# Reading a nanobody interface on a cyanovirin-N-like protein

The surface this nanobody covers is built from strands, loops and short helical stretches, with an acidic region lying beside a patch of hydrophobic side chains. It belongs to a cyanovirin-N-like protein from Dothideomycetes. Nothing here was made or tested in a lab, so every structure and every effect on binding is a prediction.

Target sequence: MSFSKSSHTIALSSDSFLSAKCRTCGGEWQDSSVRLNDFLGNEDGAFQLGDRDFSLTAKDAAIEQTEDCCVLKACLRKRDGSWQEASVELDAFISNQDGELCL

Starting nanobody: QVQLQESGGGLVEAGGSLRLSCLGSGLTGDNYSMGWFRQAPGKEREFVASINMRTGRINYADSVKGRFTISRDNAKNTVYLQMSSLKPEDTAVYYCAGLEDKRAMVWGQGTQVTVSS

Predicted complex (target, then binder):
């Protein structure tokens, strides 16, 4: 379920912490964050779900929010040392549960 | 156009096993991953397992480690999920997902798995 439709002030800090102000069931806004390095990795220049520590071999990591979703973009280092642009839709696996960002 | 088609779902008693399959078509990249998510009634979709189709790197959610095994057949662009020691808590619609570099995630239509107690 898409967290980006029930959250605002979505930001990425330290290249791996996703933060937002998330709407609670009671209609209030709550600060929440999740560490993307806990479930995203870099496998030869592509994001790998369920892996970890993608940011250690990334540069230019940024959040791009569209009308429909929130996308993480970065340049990821490949095994041969070159860099490859990659992206992943965060709404696919992150949700807002009563004001808390959850995997 | 990328399309994913799941099969293998059904009804099984607790402690039993099922094997899910996901056939991919239209995948043109050389570094992509496929995997499984599931969604139980009234809950958010959650990650189950993934495999990188080029390198073979595998990841599991903690809740299924030791019980589920993901595997691939690159010649058929197919991913399998062997589920063992099934619990009623594993009841969900299981969705295949594909993540190709620089493209949006692609989802299958889902296959129902029901584990009776």
């Amino acid at each position: 379920m898409s967290f980006s439709k029930s959250s605002h002030t979505i930001a990425l800090s330290s290249d791996s912490f996703l933060s937002a102000k998330c709407r609670t069931c009671g209609g209030e806004w709550q600060d929440s964050s999740v560490r993307l390095n806990d479930f995203l990795g870099n496998e030869d220049g592509a994001f790998q779900l369920g892996d970890r520590d993608f940011s250690l071999t990334a540069k230019d990591a940024a959040i791009e929010q569209t009308e429909d979703c929130c996308v993480l973009k970065a340049c990821l280092r490949k095994r041969d040392g070159s860099w490859q642009e990659a992206s992943v839709e965060l709404d696919a696996f992150i949700s807002n549960q009563d004001g808390e960002l959850c995997l | 156009q990328v399309q994913l088609q799941e099969s293998g779902g059904g009804l099984v008693e607790a402690g039993g096993s099922l094997r899910l399959s996901c056939l991919g078509s239209g995948l043109t990249g050389d570094n992509y991953s496929m995997g499984w998510f599931r969604q139980a009634p009234g809950k958010e979709r959650e990650f189950v397992a993934s495999i990188n189709m080029r390198t073979g790197r595998i990841n599991y959610a903690d809740s299924v480690k030791g019980r589920f095994t993901i595997s691939r057949d690159n010649a058929k662009n197919t991913v399998y999920l062997q589920m063992s020691s099934l619990k009623p808590e594993d009841t969900a619609v299981y969705y295949c997902a594909g993540l190709e570099d620089k493209r949006a995630m692609v989802w299958g239509q889902g296959t129902q798995v029901t584990v009776s107690s």

Residues are numbered sequentially along each chain, not by an antibody scheme. At the start, the binder's CDR2 lies against the target's E43, D44 and Q48 to D51, while CDR3 and several framework residues cover its F47, L49, V88, A92 and F93. Each mutant makes one change to the running best and is compared with it.

1. What does L99E do in CDR3? It is expected to hurt. The binder's leucine rests against the target's F47 and V88, whereas glutamate only grazes F47 and S87. The binder's R103 picks up a contact with target S87, but that probably cannot make up for putting a charge on a hydrophobic patch.

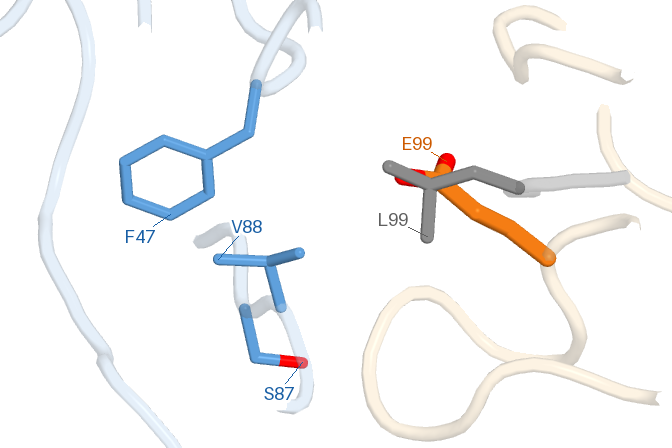
L99E near the target's F47, S87 and V88, with the old side chain in gray, the new one in orange and target residues in blue. Only one of the repeated predictions is pictured each time, with dashes for its possible hydrogen bonds; the text goes by what most predictions agree on, which may be fewer bonds.

2. How does S50R fare in CDR2? The result is a large predicted loss. The binder's serine hydrogen-bonds to the target's Q48 and the backbone of L49, and with arginine the nanobody can no longer be placed reliably. A short polar side chain this close to the target's backbone likely leaves little room for anything bigger.

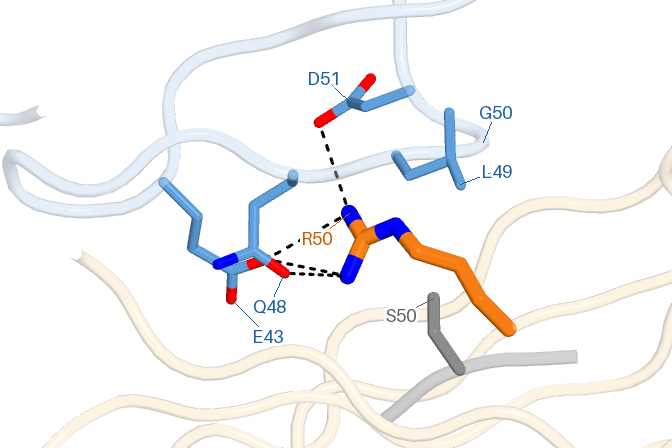
S50R beside the target's E43, Q48, L49, G50 and D51.

3. What about L99I, back in CDR3? No real difference is predicted. Isoleucine trades leucine's contacts with the target's F47 and V88 for one with L49, and the binder's S33 gains a hydrogen bond to target Q48. Either hydrophobic shape seems to serve, and the running best keeps leucine.

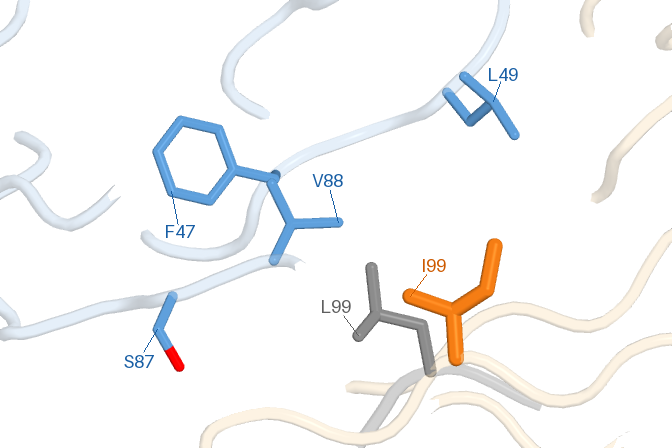
L99I among the target's F47, L49, S87 and V88.

4. Does N52Y suit CDR2? It is expected to hurt badly. The binder's asparagine sits against the target's E43 and hydrogen-bonds to Q48, while the tyrosine mutant has no dependable binding position. The ring is plausibly too bulky for a spot that a small amide fills.

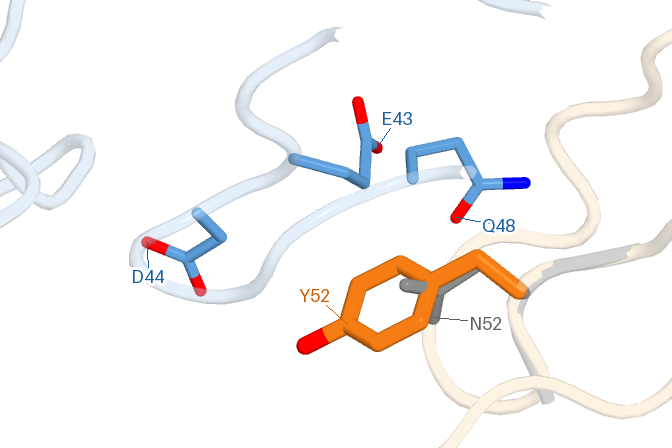
N52Y, laid onto the earlier design's pose, with the target's E43, D44 and Q48.

5. What happens with R57L, further along CDR2? This is a predicted loss. The binder's arginine lies along the target's E43 and Q48 and forms a salt bridge with D51. Leucine keeps only the E43 contact, which suggests that arginine's reach and positive charge are useful here.

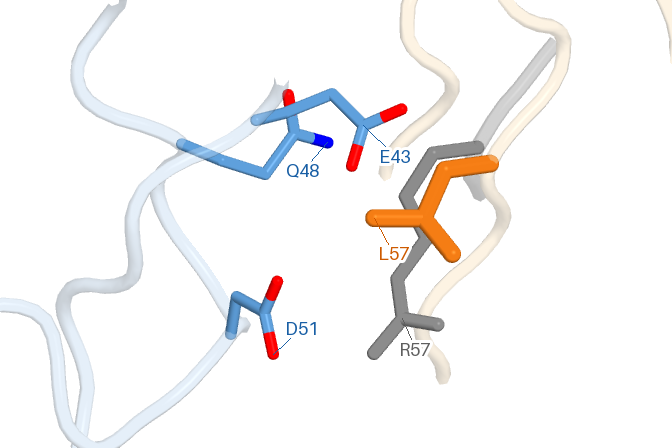
R57L with the target's E43, Q48 and D51.

6. And R54N, in the same loop? The change is expected to hurt. The binder's arginine touches the target's D44 and pairs with its negative charge. Asparagine, shorter and neutral, makes no lasting contact with the target, so the lost salt bridge is the likely cost.

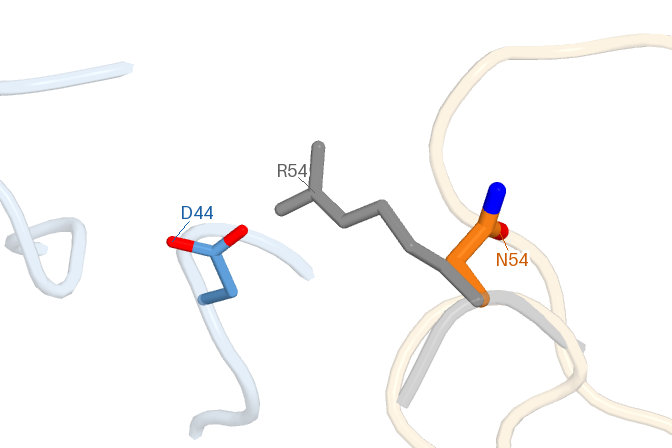
R54N next to the target's D44.

7. Where does T55I in CDR2 lead? It leads to a large predicted loss. The binder's threonine nestles against the target's E43 and hydrogen-bonds to it, but with isoleucine the arrangement of the complex becomes uncertain. Isoleucine is branched like threonine but has no hydroxyl, and may leave the target's carboxylate facing a nonpolar surface.

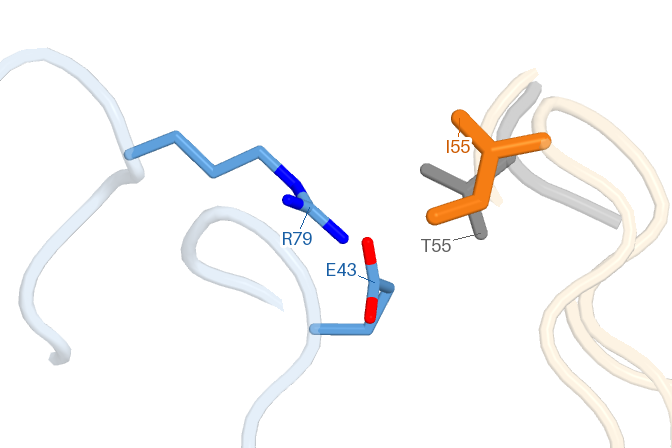
T55I near the target's E43 and R79.

8. What is the effect of D101N in CDR3? It is expected to help. The binder's aspartate touches and hydrogen-bonds to the target's Q84, whereas asparagine bonds to the backbone of G45 and settles against A46 and A86. Elsewhere, binder R54 gains a hydrogen bond to the backbone of target D44, and binder K102 a salt bridge with target E85. An amide can donate hydrogen bonds that a carboxylate cannot, which may explain the new fit. This mutant becomes the running best.

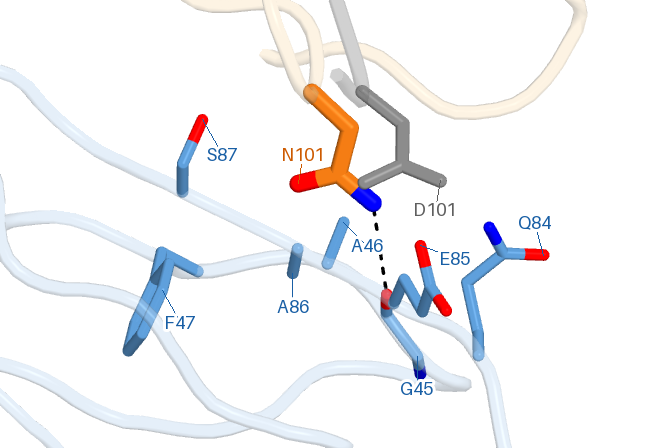
D101N with the target's G45, A46, Q84, E85 and A86.

9. How does M105F play out in CDR3? A loss is predicted. Phenylalanine keeps methionine's contacts with the target's L49 and A92 and adds F93. However, the binder's own F47 loses touch with target L49, and its N101 swaps the backbone of target G45 for that of E85 and S87. The rigid ring seems to disturb its neighbors more than its extra contact is worth.

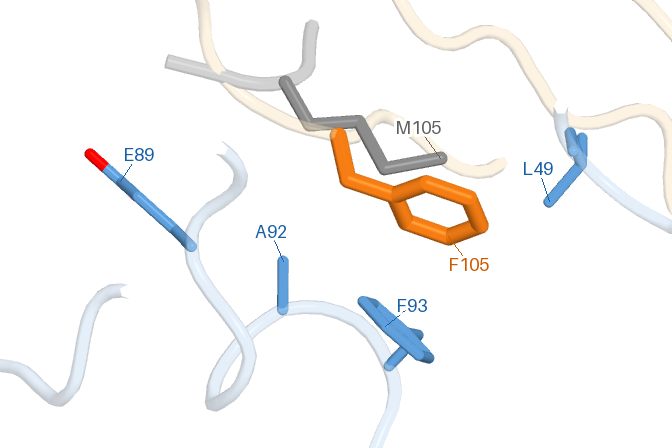
M105F against the target's L49, A92 and F93.

10. Does R103G in CDR3 make a difference? Essentially none is predicted. Neither arginine nor glycine holds a steady contact with the target, so this side chain probably contributes little. The binder's N59 gains a hydrogen bond to the backbone of target G50, but the running best is unchanged.

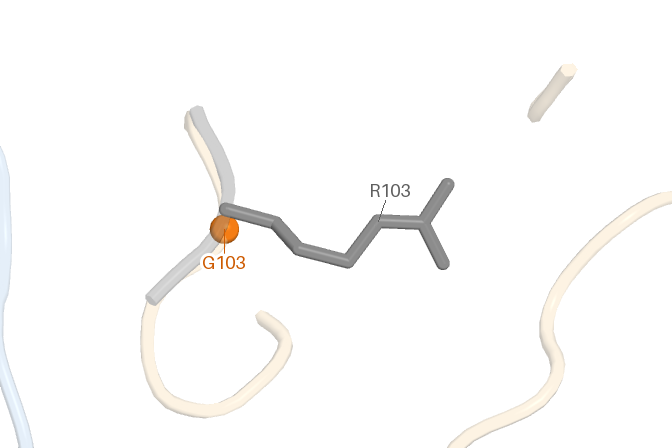
R103G, with no target residue close enough to be drawn.

11. What comes of K102D, next door in CDR3? It brings a large predicted gain. The binder's lysine lies against the target's E85 in a salt bridge, and its backbone hydrogen-bonds to S87, while aspartate merely brushes both. The new contacts are elsewhere: binder E44 bonds to the backbone of target M1, binder F47 meets target F39, and binder N59 bonds to target Q48. The local contacts do not explain the gain, though losing lysine may let the whole nanobody seat differently. K102D joins D101N in the running best.

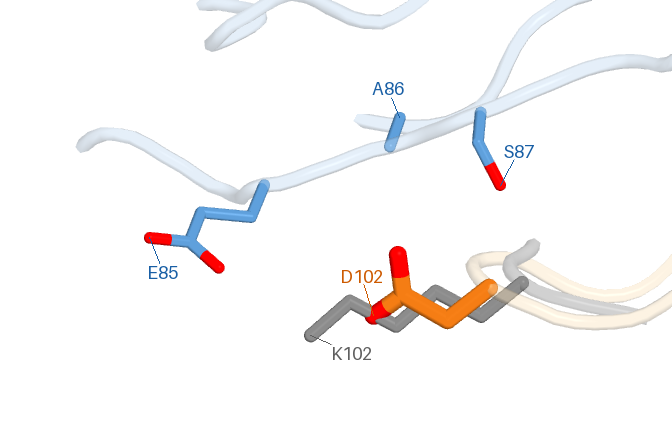
K102D beside the target's E85, A86 and S87.

12. How is T55E received in CDR2? It is expected to hurt a great deal. In place of the threonine that hydrogen-bonds to the target's E43, the binder now offers another carboxylate, and no trustworthy complex emerges. Repulsion may contribute, but uncharged isoleucine also fares badly, so the common problem is probably the loss of a small side chain with a hydroxyl.

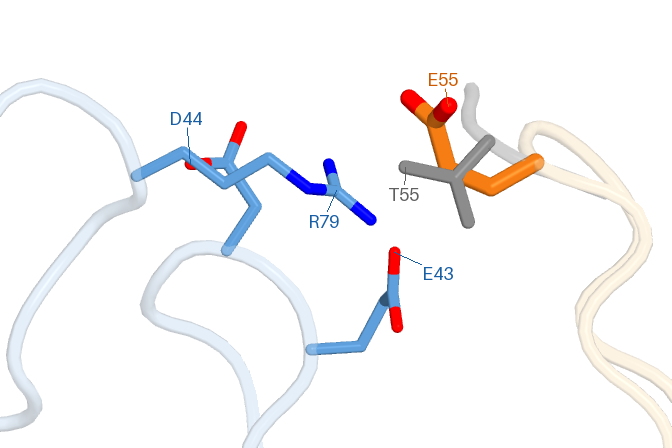
T55E near the target's E43, D44 and R79.

13. What does S33Q do in CDR1? The predicted effect is neutral. The binder's serine only skims the target's F47 and Q48, while glutamine leans on Q48 and hydrogen-bonds to the backbone of F47 and L49. Meanwhile, binder N59 loses its bond to the backbone of target G50, and binder L99 its contact with target F47. These shifts appear to cancel, and serine stays.

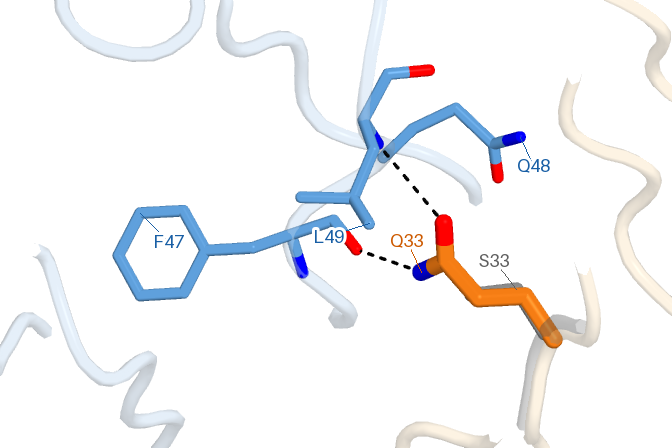
S33Q with the target's F47, Q48 and L49.

14. What does L99I do now that D101N and K102D are in place? Again, it is expected neither to help nor to hurt. The binder's leucine now touches the target's F47, L49 and V88, and isoleucine keeps only L49. Possibly in compensation, binder S33 hydrogen-bonds to target Q48, and the backbone of binder N101 to target S87. Leucine is retained.

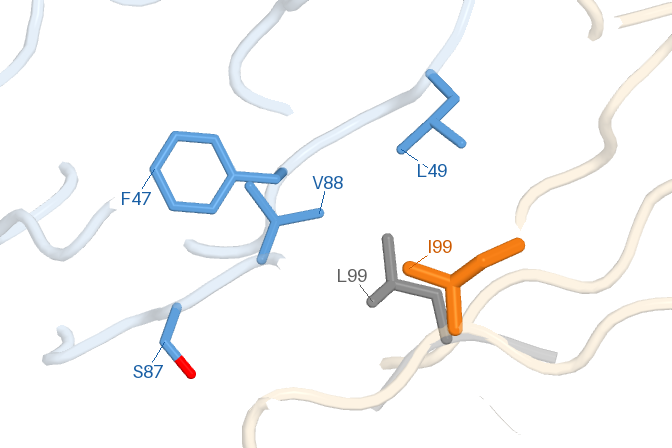
L99I alongside the target's F47, L49, S87 and V88.

15. How does CDR2 take S50D? The predicted loss is large. The binder's serine bonds to the target's Q48 and the backbone of L49, and with aspartate the nanobody finds no convincing placement. Since arginine does the same, the sign of the charge is unlikely to be the issue. The site seems to need something small and neutral.

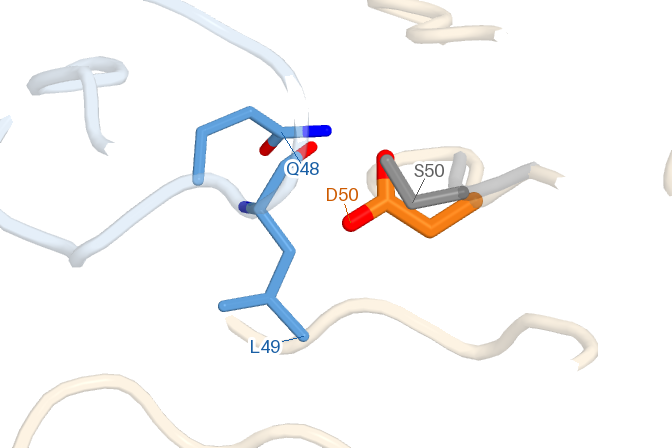
S50D, laid onto the earlier design's pose, with the target's Q48 and L49.

16. What follows from N52R in CDR2? This change is expected to hurt severely. Arginine might seem a match for the target's nearby E43 and D44, yet replacing the asparagine that touches E43 and bonds to Q48 leaves the binding position unresolved. As with tyrosine, excess size is the likely reason.

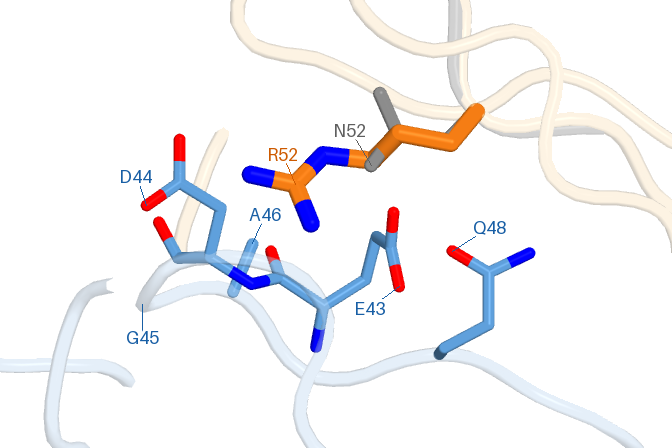
N52R, laid onto the earlier design's pose, with the target's E43, D44 and Q48.

17. Does D102G in CDR3 matter? The prediction barely moves. The binder's aspartate lightly touches the target's E85 and S87, and glycine just grazes S87. That suggests the earlier gain at this position comes from removing lysine more than from adding an acid. Aspartate stays in the running best.

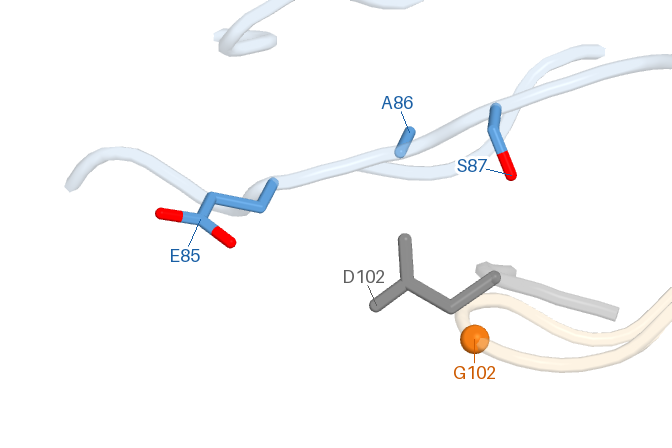
D102G near the target's E85, A86 and S87.

The best design overall carries D101N and K102D. Together they give a large predicted gain over the start, and the interface is modelled with confidence.

Final nanobody: QVQLQESGGGLVEAGGSLRLSCLGSGLTGDNYSMGWFRQAPGKEREFVASINMRTGRINYADSVKGRFTISRDNAKNTVYLQMSSLKPEDTAVYYCAGLENDRAMVWGQGTQVTVSS

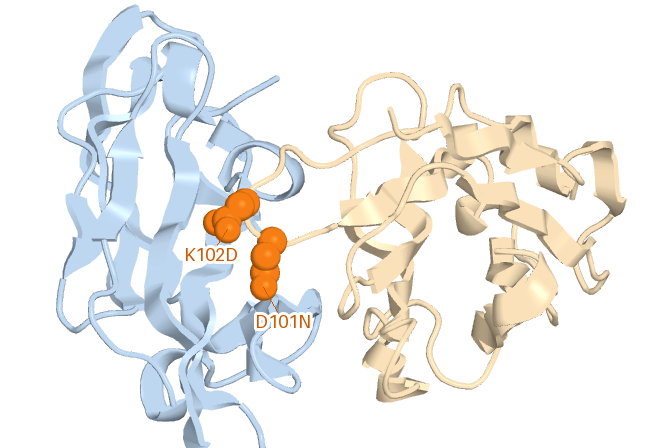
The whole final complex, with the target in pale blue, the binder in pale orange and the side chains that differ from the start as orange spheres.

So what does this target want from a binder? The predictions favor compact, neutral hydrogen-bonding residues against its E43, Q48 and L49 backbone. The binder's S50, N52 and T55 fill that role, and every larger or charged replacement tried there is a large predicted loss. Around them, the binder's R54 and R57 supply long, positive side chains for the target's D44 and D51.

On the hydrophobic patch, the predictions favor leucine or isoleucine over glutamate at binder position 99, and flexible methionine over phenylalanine at 105. The binder's framework residues F37, F47 and W107 also cover this patch, though they are never varied. In the rest of CDR3, asparagine is preferred to aspartate at 101, where it reaches the backbone of target G45. Position 102 does better with aspartate or glycine than with lysine, despite lysine's salt bridge, while binder positions 33 and 103 tolerate the changes tried. Above all, the predictions warn against adding bulk or charge to the small polar residues of CDR2.